Interviewer: The target is a DUF5655 domain-containing protein from unclassified Chloroflexota: MSVGLFNDKTNPPSEAQVLEAVGPKVHLWKQLLQVLRSQYRVIEDFKYLYGKRYGWALRFRVKSQLLVSLFPTQGGFVAQVNLGPEDIEQALALNPSDNIQKAIERANPYPEGRWLFISIETEEDLRDVQRLVEMRARSKRLV

The starting nanobody, numbered sequentially along its chain, is: EVQLVESGGGVVQPGGSLRLSCVASRISFDEYAMAWYRQTPGNQRDWLATIIGFGETEYADSVKGRFTVSRDNAKNTVYLQMNSLRPEDTALYYCRDETDEYWGQGTLVTVSS

Computed backbone of the complex, before any changes:
């Protein structure tokens, strides 16, 4: 099972296919895109990331570094946010939604931090992910 | 852009071991998926192993249990430890940045008695 719905490197999805896949969560998708584009100096591309276990994603970069990647799924999307260990501790201390807490717990803990993959299901999830993206932006000095 | 330099190839007898290195320049590659491939003459490059971010790994069935990919973030270096080598492991070995799709130059491994 891959993170994203579109896991064939040779068959990139169209924008229409991406929006259709996101489906009922398209309003959360569009809200997140709006925030990212308005708050950061992003460069976007749609890339086949990390291999077949992950797939095609809309990648947002600032100063040539990854800010966040969004993987369309069947009926939603997953946000990838990579955080260092101090940011992980801070994120947990803010008592995020259950969904965010579970994503942190599922992520492999490394000395350098964790790669978080968060299915954004609710407005609360969206707000928590926005906070995580800001933590990364500050830690990587992207703002 | 990423520049990748492989080293550590050489000649080894069957059953032997080698460790390959891949140094990535000009980035912290702990945000990157890095992979090892190999190629014999006249064939496509075959994927062997991937290491993602801080250390999550995946292996091709043909090398699982014999090859181990690892990394040293402080040195921007990815390693491929190859054990129990066989003549069919003879190939040109490449490091690849799977995130932005850059290739190294390759390092030759020859397994022969």
């Amino acid at each position: 099972m891959s993170v994203g719905l579109f896991n064939d490197k040779t068959n990139p999805p169209s924008e229409a296919q991406v929006l259709e896949a996101v489906g009922p969560k398209v309003h959360l998708w569009k809200q997140l895109l709006q925030v990212l584009r308005s708050q950061y100096r992003v460069i976007e591309d749609f890339k086949y990331l990390y291999g077949k276990r992950y797939g095609w994603a809309l990648r947002f970069r600032v100063k040539s570094q990854l800010l966040v990647s969004l993987f369309p799924t069947q009926g939603g999307f997953v946000a990838q946010v990579n955080l260092g260990p101090e940011d992980i501790e801070q994120a947990l201390a803010l008592n995020p939604s259950d969904n965010i807490q579970k994503a942190i717990e599922r992520a492999n803990p490394y000395p350098e931090g964790r790669w978080l993959f968060i299915s954004i299901e609710t407005e609360e999830d969206l707000r928590d992910v926005q906070r995580l993206v800001e933590m990364r932006a500050r830690s990587k000095r992207l703002v | 852009e990423v520049q990748l330099v492989e080293s550590g190839g050489g000649v080894v007898q069957p059953g032997g071991s080698l460790r390959l290195s891949c140094v990535a320049s000009r980035i912290s590659f702990d945000e990157y998926a890095m992979a090892w491939y190999r190629q014999t003459p006249g064939n496509q490059r075959d994927w062997l192993a991937t290491i993602i971010g801080f250390g999550e790994t995946e292996y091709a069935d043909s090398v699982k249990g014999r090859f181990t990919v690892s990394r040293d973030n402080a040195k921007n270096t990815v390693y491929l430890q190859m054990n129990s080598l066989r003549p069919e492991d003879t190939a040109l070995y490449y490091c690849r940045d799977e995130t932005d799709e850059y290739w190294g130059q390759g390092t030759l491994v020859t397994v022969s008695s």

Designer: Every structure and binding outcome here is a prediction, with no measurement behind it.

Interviewer: Before I put E98Q on the order sheet, does it hurt binding?

Designer: No, it is predicted to be essentially neutral. E98, in CDR3, has no steady contact, and glutamine only grazes the target's Y50, so this charge seems to matter little. The starting design remains the baseline.

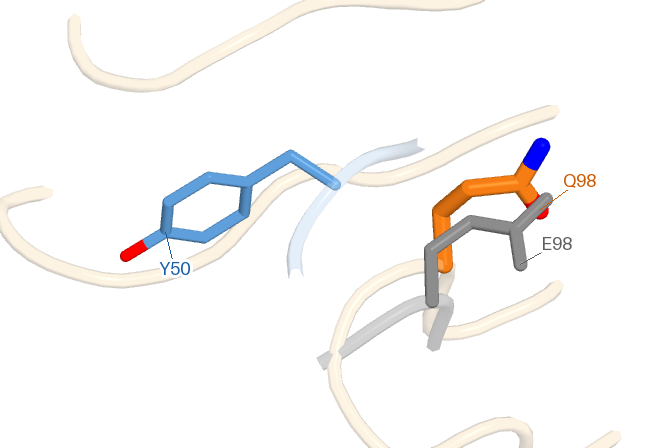
E98Q beside the target's Y50, with the old side chain gray, the new one orange and target residues blue. In every panel, a dashed line is a polar contact in that particular model; the text follows the consensus of the predictions, so the two can differ.

Interviewer: F54E+R96D+D100T: keep or toss, binding-wise?

Designer: Toss; predicted binding is far worse, with no reliable pose. In the baseline, CDR2's F54 rests on the target's Y110 and E112 through W115, while CDR3's D100 forms salt bridges with target R59 and R61. Losing both may outweigh removing R96's repulsion with target K9.

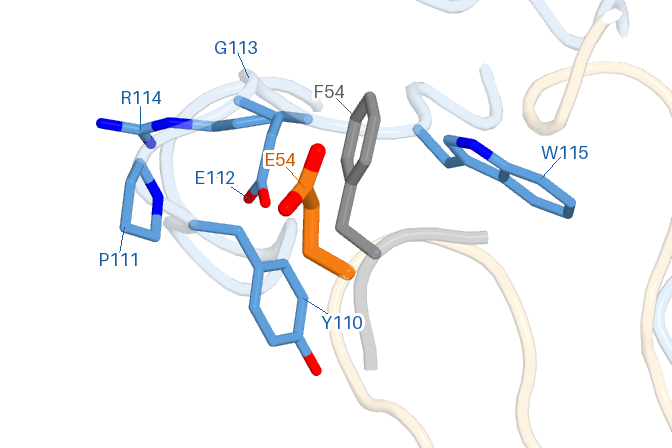
F54E overlaid on the baseline pose, beside target residues Y110 through W115.

Interviewer: Is the I52R+F54Y+G55E variant predicted to bind more strongly?

Designer: No, far more weakly, and it finds no convincing placement. I52 normally packs against the target's Y54 and W115, and G55 skims target Y110. Two new charges beside these aromatic rings may be costly, but the three CDR2 replacements cannot be separated.

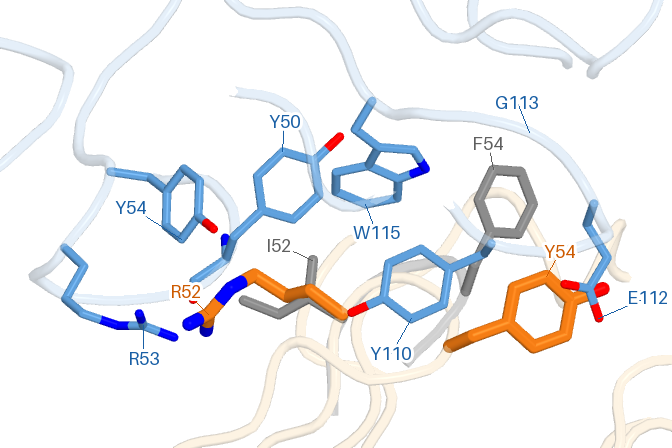
F54Y and I52R overlaid on the baseline pose, near target Y54, Y110 and W115.

Interviewer: Any binding penalty from D30F+E31D+F54E?

Designer: None; the prediction is a bonus, and this becomes the baseline. In CDR1, D30 hardly reaches the target's W115, whereas F30 covers the patch F54 used to occupy and adds a backbone hydrogen bond to W115. D31 keeps the salt bridge to target R136, adds one to K140 and hydrogen-bonds to N82. E54 still packs on target Y110 and W115, with a backbone hydrogen bond to Y110. F54E may be tolerable this time because another ring takes over.

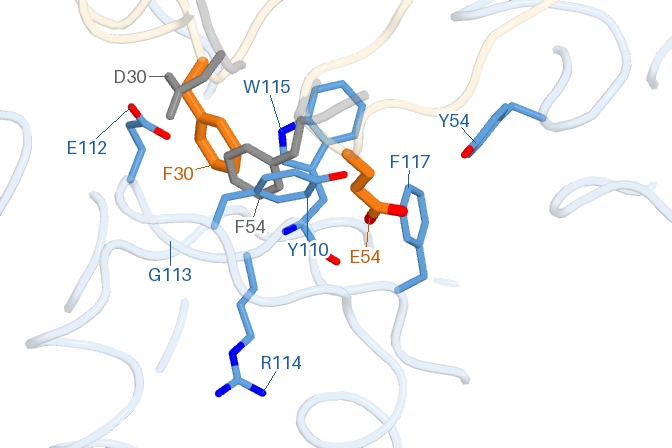
F54E and D30F near target Y110, R114 and W115, with the old binder overlaid on the new pose.

Interviewer: Characterise the effect of D31F on binding.

Designer: Very unfavourable in the prediction, which yields no dependable pose. Phenylalanine cannot reproduce the aspartate's bonds to the target's N82, R136 and K140, so that polar anchor looks important. D31 stays.

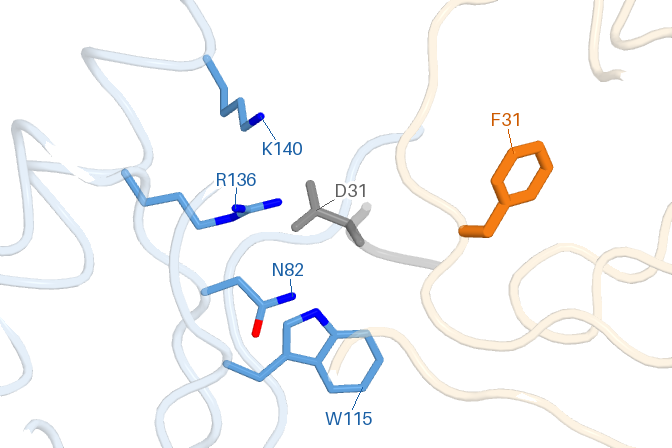
D31F overlaid on the baseline pose, near target N82, R136 and K140.

Interviewer: Before I order G53F, does it hurt binding?

Designer: No, it is predicted to help, and it joins the baseline. The CDR2 glycine only brushes the target's Y110 and W115, while phenylalanine packs against both, probably burying exposed aromatic surface. Nearby, the binder's E56 gains a salt bridge to target R53 and packing on target Y54.

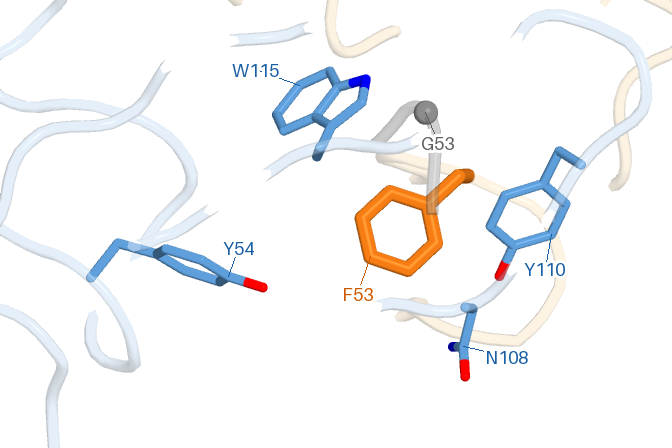
G53F near the target's Y54, N108, Y110 and W115.

Interviewer: D31F+Y32L+F53Y: keep or toss?

Designer: Toss; predicted binding worsens. F31 finds packing around the target's N82 and W115 but gives up the salt bridges, and the binder's F30 loses its backbone bond to W115. Y53 packs much as F53 does, and CDR1's position 32 stays marginal. The missing aspartate is the likeliest cause, given D31F alone.

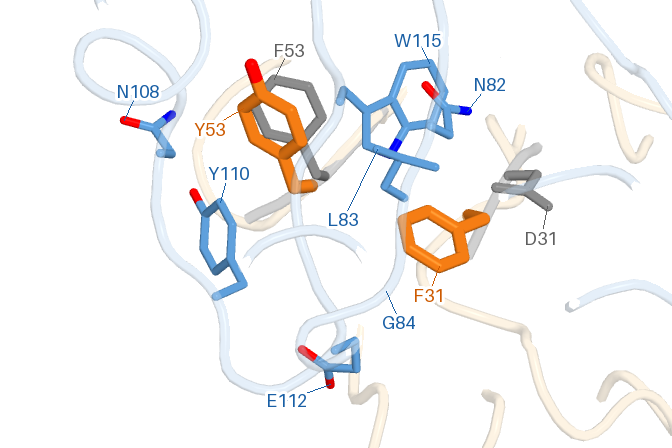
D31F and F53Y near target N82, L83, Y110 and W115.

Interviewer: Is I27F+I52F+F53P predicted to bind more strongly?

Designer: No, much more weakly, without a trustworthy pose. I27, in CDR1, has only a glancing contact with the target's Q65, but I52 and F53 together cover target Y50, Y54, Y110 and W115. A bulkier residue at 52 and a backbone-constraining proline at 53 could each spoil that fit.

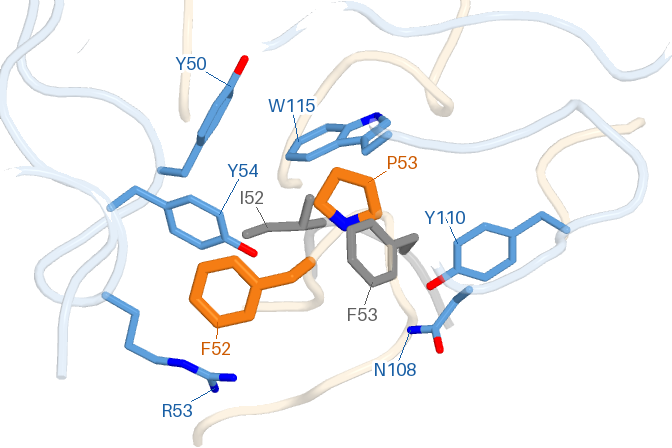
I52F and F53P near target Y50, Y54, Y110 and W115.

Interviewer: Any binding penalty from I52D+F53M+E54Y?

Designer: Yes, a large predicted penalty, and the pose shifts. D52 hydrogen-bonds to the target's Y54 but loses isoleucine's packing on target Y50. M53 keeps phenylalanine's partners, while the binder's new tyrosine packs on target N108 and Y110 without the backbone bond. Placing a charge among aromatic rings may cost more than one hydrogen bond repays.

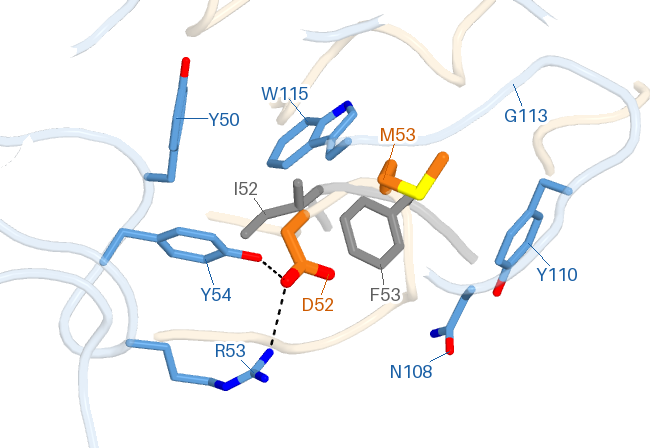
F53M and I52D near target Y50, Y54, Y110 and W115.

Interviewer: Characterise the effect of Y32H+I52K+E101W.

Designer: Strongly unfavourable, as modelled, with no credible pose. Y32 contributes only light contacts, but lysine puts a charge at the hydrophobic position 52, and tryptophan removes the salt bridge from CDR3's E101 to the target's K47. Either could be responsible.

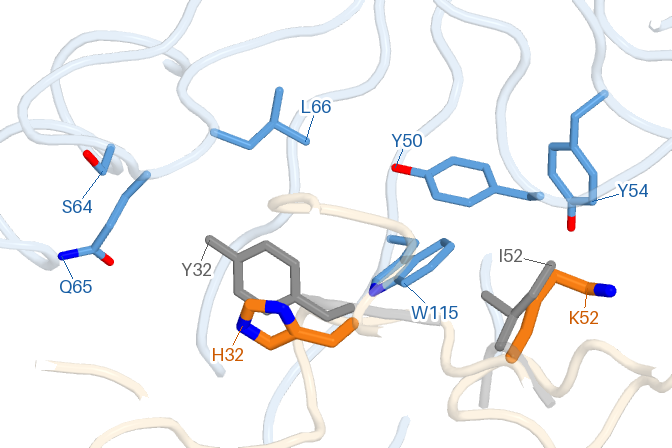
I52K and Y32H near target Y50, Y54, Q65 and W115.

Interviewer: Before Y32M+R96Y+D100E goes on the order sheet, does it hurt binding?

Designer: No, it is predicted to help greatly, so it becomes the baseline. M32 just grazes the target's W115. Y96 has no steady contact but removes a positive charge near target K9. E100 trades the salt bridges with target R59 and R61 for packing on Q65. The pose shifts, bringing the binder's F30 onto target N82 and L83 but off Y110, and F53 onto target E112. Less repulsion and better seating are plausible reasons, though no single replacement can take the credit.

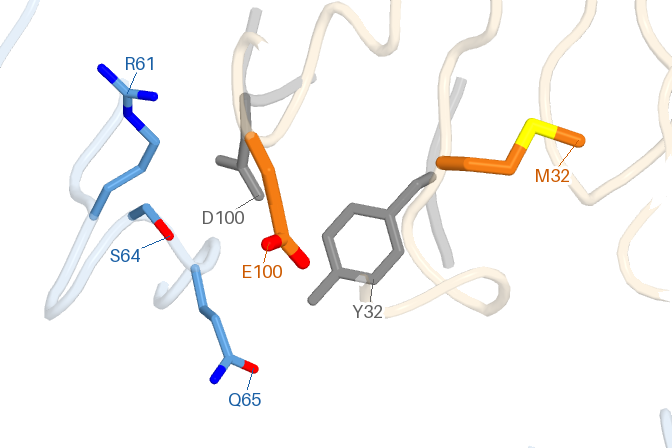
D100E and Y32M near target R61, S64 and Q65, with the old binder overlaid on the new pose.

Interviewer: S28L+E56L+E101D: keep or toss?

Designer: Toss; predicted binding falls sharply. In CDR1, L28 swaps a hydrogen bond to the target's K140 for packing on Q65. L56 still touches target R53 but cannot form a salt bridge, and the binder's E54 loses its hydrogen bonds. D101 keeps the bridges E101 now makes to target K47, R59 and R61, so the polar losses elsewhere look more suspect.

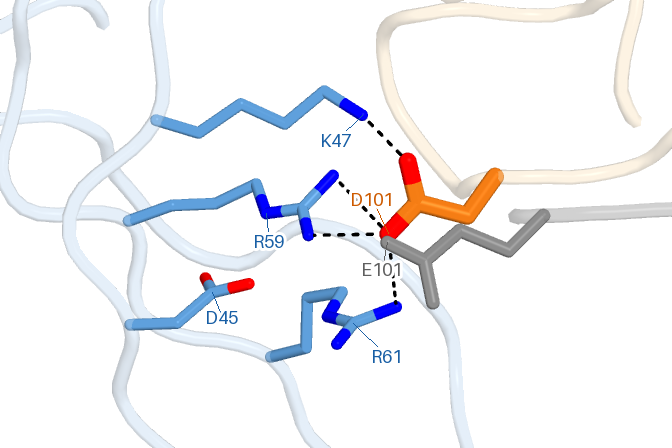
E101D among the target's D45, K47, R59 and R61.

Interviewer: Is the F30D variant predicted to bind more strongly?

Designer: No, far more weakly. Aspartate keeps the backbone bond to the target's W115 and gains a salt bridge with K140, but of the ring's broad packing on N82, L83 and E112 through W115, only E112 remains. The binder's D31 also loses its bond to N82. This site appears to value a large nonpolar group over another ion pair.

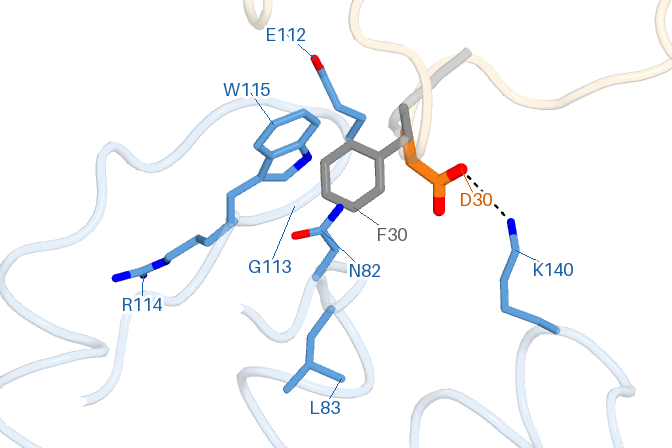
F30D near target N82, L83, W115 and K140.

Interviewer: Any binding penalty from D31M+I52L+T99N?

Designer: Yes, a heavy one is predicted, with a shifted pose. M31 moves against the target's E112 through R114, abandoning the salt bridges to R136 and K140. L52 loses target W115. In CDR3, N99 exchanges a backbone bond to target R61 for hydrogen bonds to Y50 and N82. The new contacts apparently cannot replace the old anchors.

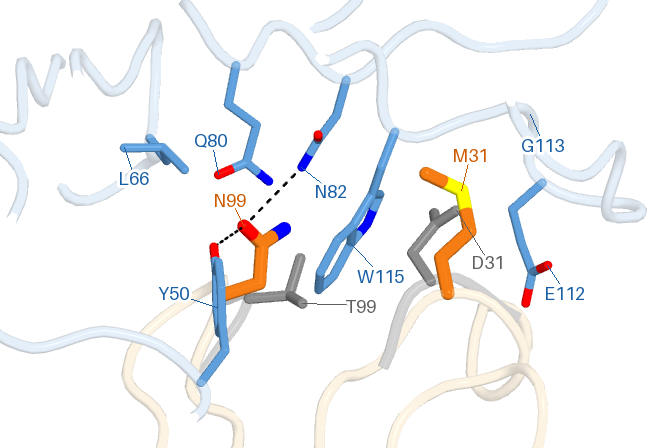
D31M and T99N near target Y50, N82, E112 and W115, with the old binder overlaid on the new pose.

Interviewer: Characterise the effect of I52W+E54F+E100S.

Designer: Very unfavourable: predicted binding drops steeply. W52 packs on the target's Y50 and G51, leaving its Y54 and W115. F54 takes up those two but forfeits the hydrogen bonds to target N108 and Y110, while S100 touches target S64 instead of Q65. With F30 and F53 already present, more rings may simply crowd the site.

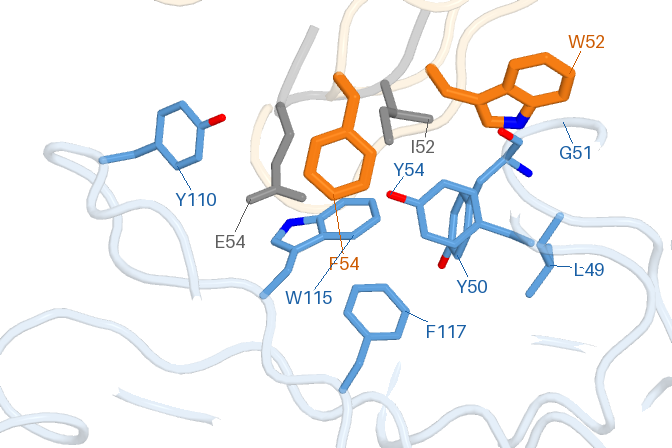
E54F and I52W near target Y50, G51, Y54 and W115.

Interviewer: Before I order I52R, does it hurt binding?

Designer: Yes, predicted binding suffers badly. Arginine still lies against the target's Y50 and Y54, but it loses W115 and brings a positive charge close to target R53. The binder's S28, E56 and E58 lose contacts too. Lost packing and repulsion probably both contribute, and I52 stays.

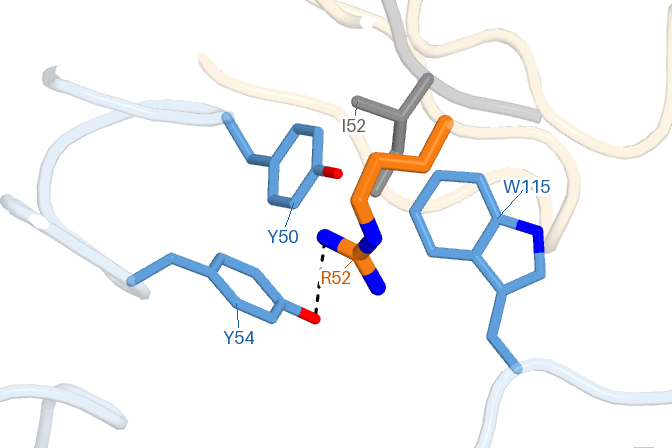
I52R beside the target's Y50, Y54 and W115.

Interviewer: Which design comes out best?

Designer: The one carrying D30F+E31D+Y32M+G53F+F54E+R96Y+D100E, with a confidently modelled interface and far better predicted binding than the start: EVQLVESGGGVVQPGGSLRLSCVASRISFFDMAMAWYRQTPGNQRDWLATIIFEGETEYADSVKGRFTVSRDNAKNTVYLQMNSLRPEDTALYYCYDETEEYWGQGTLVTVSS

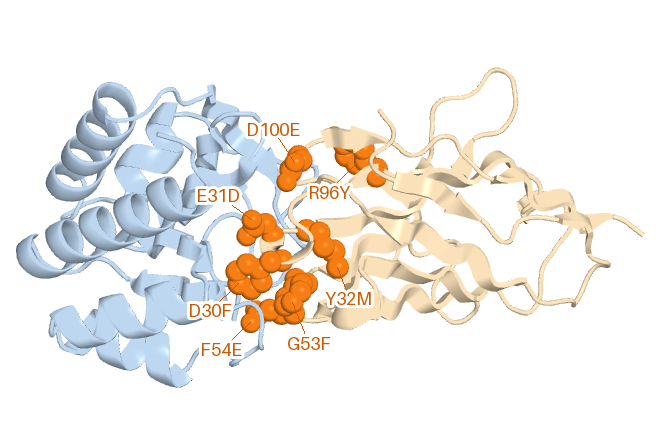
The final complex, with the target pale blue, the binder pale orange and side chains differing from the start as orange spheres.

Interviewer: What does this target want from a binder?

Designer: The predictions favour hydrophobic packing around the target's W115, from phenylalanines at binder positions 30 and 53 and a compact isoleucine at 52. Around that core they favour acidic side chains facing the target's basic ones: D31 toward R136 and K140, E56 toward R53, and E101 toward K47, R59 and R61. The binder's S28 and E54 add hydrogen bonds, and a neutral residue at 96 may help.

They disfavour aspartate at 30, a hydrophobic residue at 31 and arginine at 52. Every other replacement at 52 also fares poorly, though always alongside other changes. Extra contacts seem a poor trade when they displace these anchors.